The target was a DUF4142 domain-containing protein.

Target sequence: MGPAEFVKQAAATNEFEILSAELALKRSEDEQVTAFARTMLDDYKRAQGQLTDAAEADSIAMVMELSMEQKQTLTALEQAEQSQFDAAYMSSQMKAHDQAIRLLGAYADHGPAGSLKTYAIANYPLVRMHKVSAQSQTNP

Starting minibinder: MLREELREELEDIAEEFGVSLEELIDIIEEAMDEGRRRAEEVRREAGPGYDLDELEQAFFADQVIERLPALDPISDRLIERGFRVLARRRARR

Modelled complex:
Amino acid sequence: MGPAEFVKQAAATNEFEILSAELALKRSEDEQVTAFARTMLDDYKRAQGQLTDAAEADSIAMVMELSMEQKQTLTALEQAEQSQFDAAYMSSQMKAHDQAIRLLGAYADHGPAGSLKTYAIANYPLVRMHKVSAQSQTNP
Amino acid sequence: MLREELREELEDIAEEFGVSLEELIDIIEEAMDEGRRRAEEVRREAGPGYDLDELEQAFFADQVIERLPALDPISDRLIERGFRVLARRRARR
């Protein structure tokens, strides 16, 4: 995967997490879910800033375009009934984090040297830790 | 000091899962040492835009998962206890 494609996918991942966390903070009445969403919002806003800086350092254009799947998931979360929202949000988090782990892990291992590779190395363990946190909420 | 703190944190988990407390202490201590080493390396390469304490926690958790794949149910418990220990040690620094 080249650096331009990595930036596009990583930026979309970060934006998806930011937008879905904002929905959860608005919709959820569960304290554990809102605490998780607050962490996601803060961490992925920071990650998006780090990605922007890394892309600039490597002279790669910052392009953010949500995938069709990400857009469909956000729409489904927006339309979820209140009683189903928390489960839908947490399920989306498990899937999104599996995808992010594969993306960051592959680029950390095989990406060209540069600031974008350092970004992937630094954020990979964070994303794995977030998945563990999401998993503990779905399997109490 | 660290090993005694780990002994107190991990004793109930070792008993619950029927595993050697000394082995758990060794695993967690090694995961903490490697996690700090990796976090410091990234911080040096990437600079102050990355929070060292957050990196240390993330790399510690990653190291636990790498060392205990056969004991996956126990790894979540160990990660939570390790976070408590790391937080207390940060407060003392």

Every structure and binding change here was predicted computationally, and none was confirmed by measurement.

We began with E54R/D76H. On the binder's third helix, E54 formed a salt bridge with target R46, while on the fourth, D76 grazed target V132. The predicted complex was far tighter, and this mutant became the incumbent. R54 paired with target D43 and touched L126, despite the like charge of R46 nearby, and H76 rested against target S136. The new pairing or the histidine's broader surface could have helped.

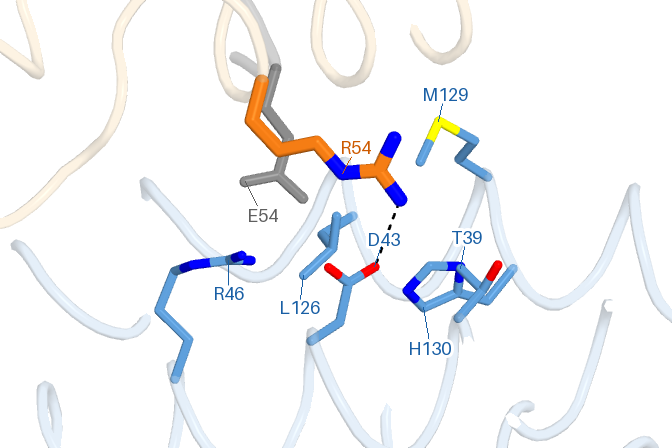
E54R near target D43, R46 and L126, with the old side chain gray, the new one orange and target residues blue. In every panel, a dashed line is a polar contact in that particular model; the discussion ignores those that don't recur across predictions.

Next came Y50N/A61I. Y50, in a binder loop, lay against target Q50 and A122, and A61 touched target M129. Predicted binding fell sharply, and the mutant was dropped. No reliable bound structure emerged, so we could only guess that asparagine was too small to replace the ring, or isoleucine too bulky for an alanine site.

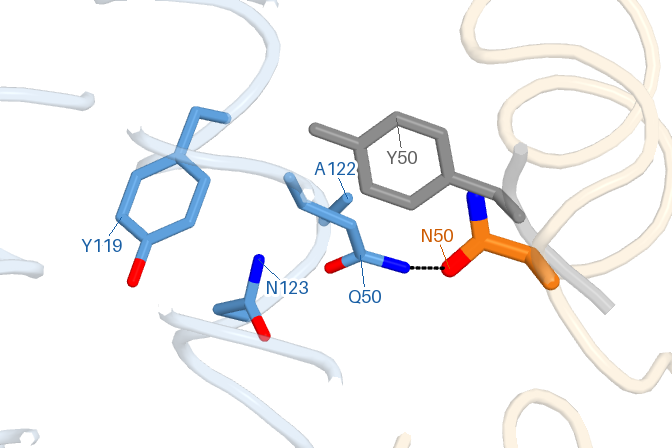
Y50N with target Q50, Y119, A122 and N123.

A58E/I65E changed two third-helix residues: A58 sat against target P125 and L126, and I65 against target R128 and V132. This binder was predicted to bind much worse. E58 shifted to L126 and M129, and E65 hardly reached its partners. Binder H76 and F83 lost their contacts, and the backbone hydrogen bond from binder G49 to target Q50 disappeared. Charges on this largely nonpolar surface were probably costly.

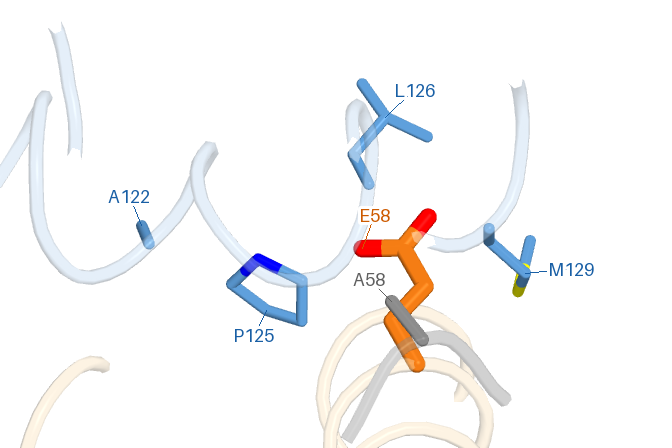
A58E with target P125, L126 and M129.

In E23S/E66R, the binder's E23 had no lasting target contact, and its E66 formed a salt bridge with target R128. The prediction classed this mutant as affinity-enhancing, and it became the incumbent. S23 stayed out of contact, while R66 put a positive charge near R128. Trading attraction for apparent repulsion did not explain the gain.

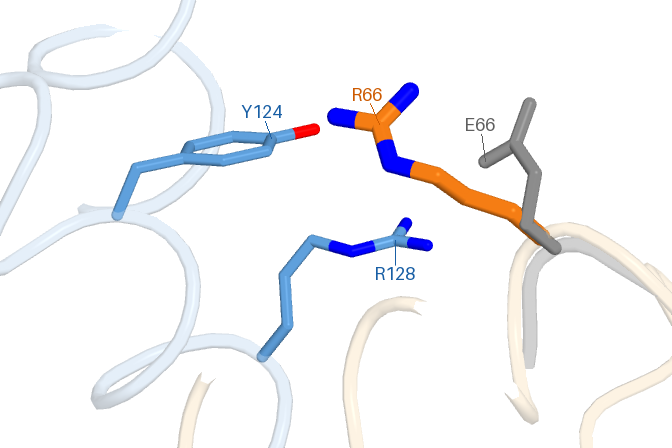
E66R with target Y124 and R128.

Y50F/L71K altered two loop residues, the tyrosine against target Q50 and A122 and the leucine against target Q135. We expected weaker binding than the incumbent's, which stayed. F50 kept both partners, but K71 only brushed Q135, and the binder's G49 hydrogen bond was lost. Either the tyrosine hydroxyl or the leucine's nonpolar surface may have mattered.

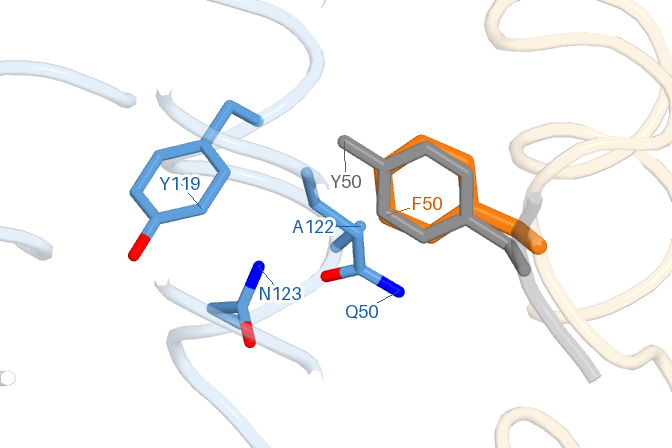
Y50F with target Q50, Y119, A122 and N123.

R54E/I65E removed the arginine paired with target D43 and the isoleucine against target R128 and V132. It made predicted binding much weaker. E54 regained its salt bridge to target R46, and E65 made one to R128, but the V132 contact and the binder's G49 hydrogen bond were gone. Salt bridges alone apparently could not make up for what was lost.

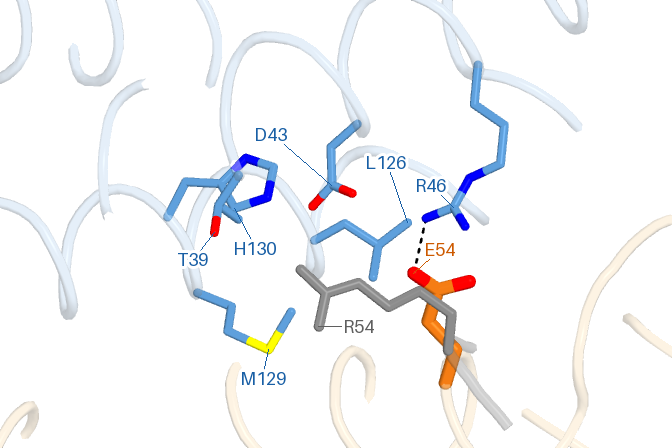
R54E with target D43, R46 and L126.

Then came A46L/F83S. The binder's A46, on its second helix, skimmed target T118, and its F83, on the fourth, leaned on target M129. The modelled complex was far looser than the incumbent's. L46 pressed against T118 and binder Q57 met M129, but S83 held no contact, and binder L55 and G49 lost theirs. The leucine may have nudged the binder aside, or serine may have left M129 poorly covered.

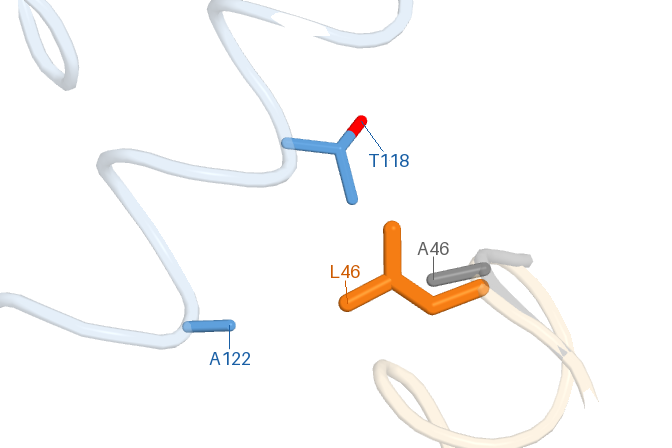
A46L with target T118 and A122.

A58G/D62E changed the alanine against target P125 and L126, and the aspartate that touched P125 and paired with target R128. Predicted binding dropped steeply. G58 scarcely met its partners, and E62 kept P125 but lost the salt bridge. Glycine removes a methyl group and tends to destabilize helices, while glutamate may have been too long for this pairing.

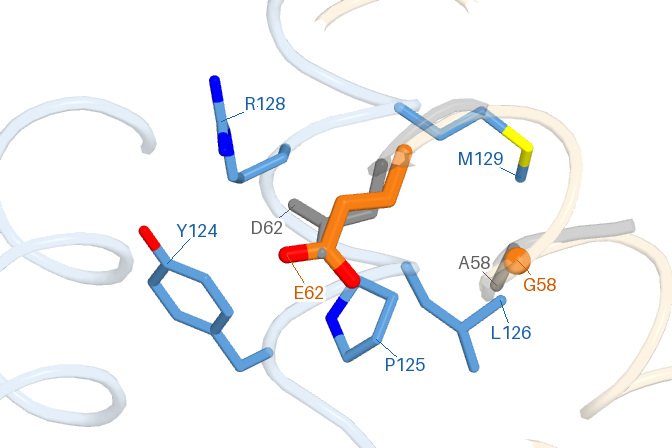
D62E and A58G with target P125, L126 and R128.

With R54P/H76D, the binder gave up the arginine bridging to target D43 and a histidine that, in the incumbent, touched target V132 and hydrogen-bonded to S136. It was expected to bind far worse. P54 had no stable contact, D76 kept only the hydrogen bond, and the binder's G49 bond was lost. Proline may also have distorted the third helix.

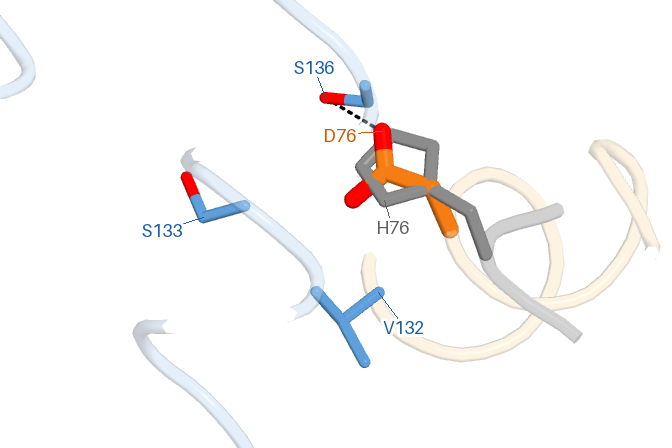
H76D with target V132, S133 and S136.

V42L/Y50I replaced two binder residues that met target A122, the tyrosine also touching target Q50. It was classed as strongly affinity-reducing in the prediction. The binding arrangement was too uncertain to read contacts from. A longer residue at 42 might have crowded A122, or isoleucine might have been a poor substitute for a flat ring.

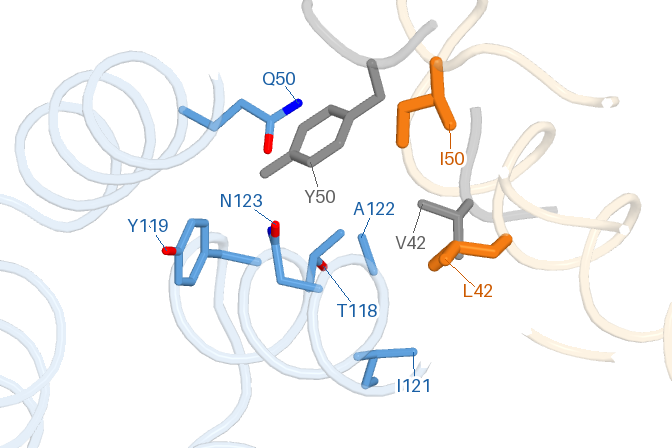
V42L and Y50I with target Q50, T118 and A122.

In I65V/L71Y, the isoleucine had rested on target R128 and V132, and the leucine on target Q135. We expected binding on par with the incumbent's, which remained in place. V65 made only glancing contact, Y71 kept Q135, and binder H76 lost its V132 contact and S136 hydrogen bond. Both sites may have tolerated these uncharged replacements, or their effects may have cancelled.

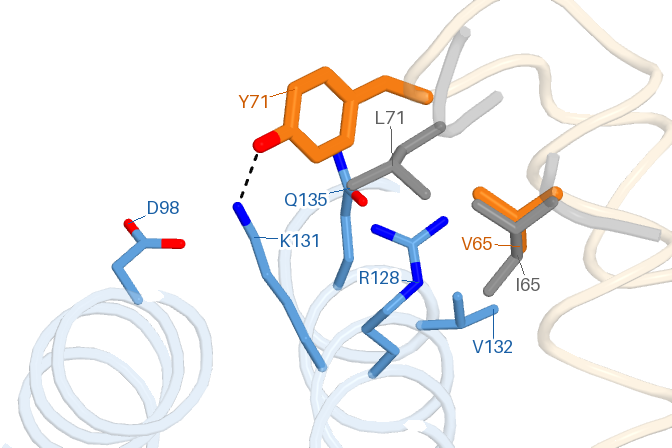
L71Y and I65V with target R128, V132 and Q135.

Y50W/F83L exchanged the binder's rings against target Q50 and A122 and against target M129. It weakened predicted binding. W50 also reached target Y119 and N123, but the adjacent binder G49 lost its hydrogen bond, and L83 hardly met M129. Tryptophan's wider reach did not necessarily mean a better fit.

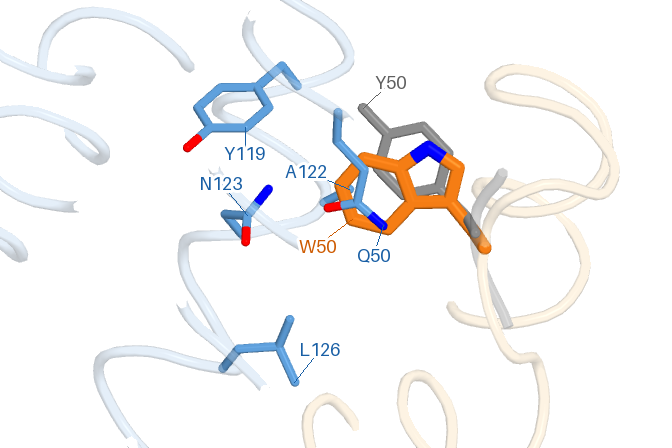
Y50W with target Q50, Y119, A122 and N123.

V19E/F83L combined the same replacement of the ring on target M129 with a change at binder V19, a loop residue without persistent target contact. The complex was predicted to be tighter, and this mutant became the incumbent. E19 stayed out of contact and L83 just grazed M129, so the contacts offered no explanation. The result did cast suspicion on tryptophan in the preceding mutant.

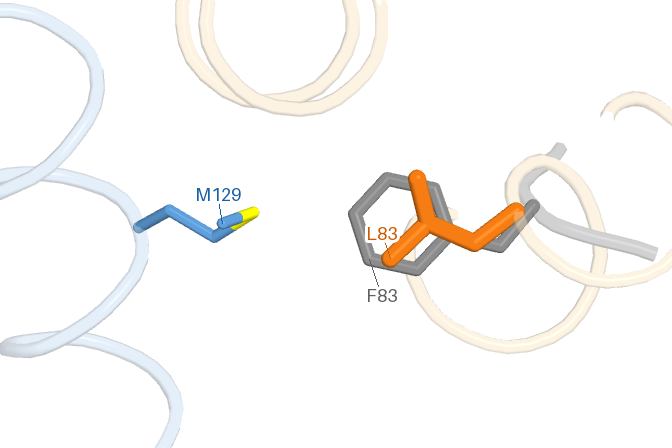
F83L with target M129.

In V42A/H76F, the binder's valine had touched target A122, and its histidine target S136. Predicted binding went down. F76 spread across target V132, Q135 and S136, while A42 lost touch with the target. The gap at A122 may have outweighed the added contacts, or histidine's polarity may have suited the serine better.

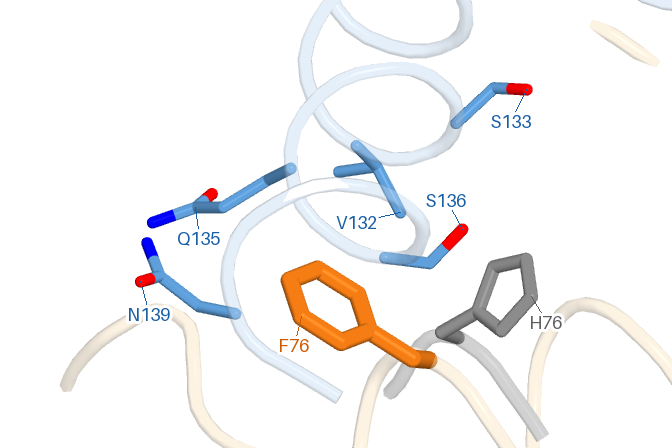
H76F with target V132, Q135 and S136.

R38S/I79V shortened binder R38, which brushed target I121, and binder I79, which lay against target V132. This mutant was predicted to bind worse than the incumbent. S38 made no regular contact, though V79 still met V132. Both changes removed side-chain surface, which may have thinned the packing.

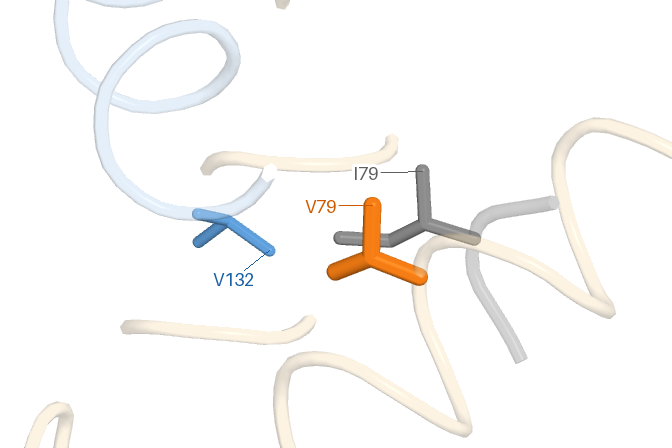
I79V with target V132.

F59L/I65W changed the third helix, where F59 touched target P125, and I65 target R128 and V132. Its predicted class was strongly affinity-reducing. No dependable complex was obtained. Rings often sit well against proline, so losing F59 could have hurt, as could forcing tryptophan into an isoleucine's space.

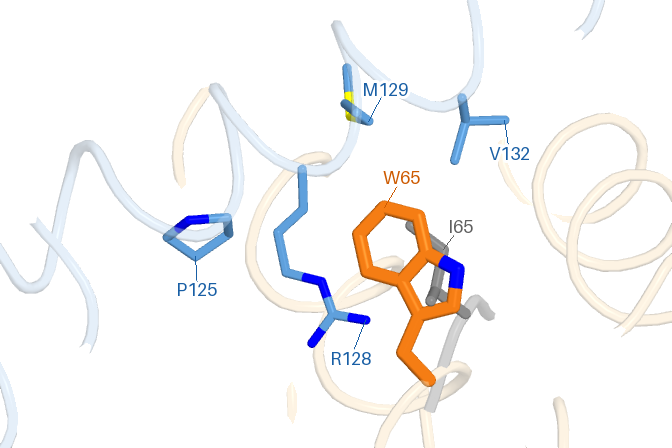
I65W with target P125, R128, M129 and V132.

Y50W/Q57M replaced the tyrosine against target Q50 and A122, and a third-helix glutamine that skimmed target M129. We expected much weaker binding than the incumbent's. W50 added target Y119, M57 still hardly reached M129, and the binder's G49 hydrogen bond vanished again. Tryptophan may have displaced the loop, although that bond had also been lost with distant mutations.

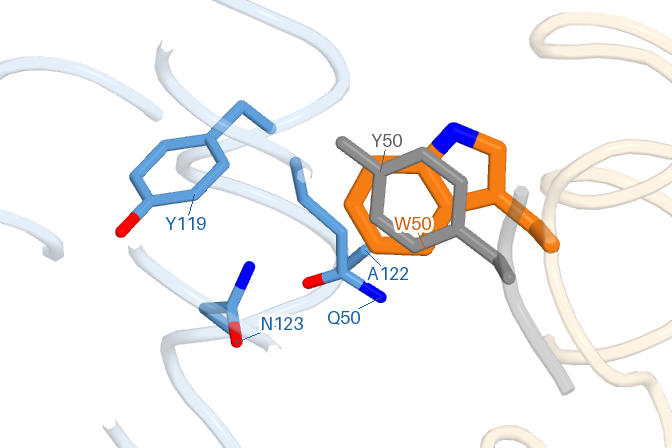
Y50W with target Q50, Y119, A122 and N123.

The best design overall carried V19E/E23S/E54R/E66R/D76H/F83L, and was predicted to bind far better than the start, with a confidently modelled interface.

Its sequence was: MLREELREELEDIAEEFGESLESLIDIIEEAMDEGRRRAEEVRREAGPGYDLDRLEQAFFADQVIRRLPALDPISHRLIERGLRVLARRRARR

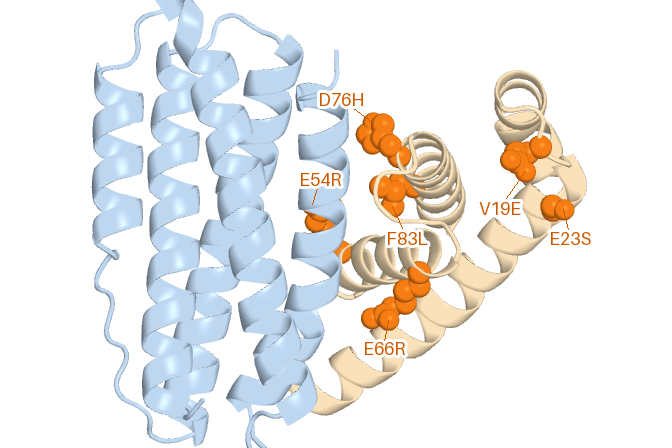
The final complex, with the target pale blue, the binder pale orange and side chains differing from the start as orange spheres.

So what did this target want? Mutations came in pairs, so single-position preferences remained inferences. The predictions favored a closely fitted, mostly nonpolar face: binder V42 and L55 against target A122, small alanines at 58 and 61 against L126 and M129, F59 beside P125, and medium aliphatic residues at 65 and 79 against V132. They favored tyrosine at 50, since every mutant replacing it fared worse, with the neighbouring G49 backbone bonded to target Q50.

Among polar residues, they favored arginine at binder position 54 facing target D43, aspartate at 62 facing R128, and histidine at 76 against S136. The salt bridge at 66 and the ring at 83 appeared dispensable. The changes to avoid were glutamate at 58 or 65, glycine or proline in the third helix, and extra bulk at the snug sites. More contacts or more salt bridges did not by themselves mean stronger predicted binding.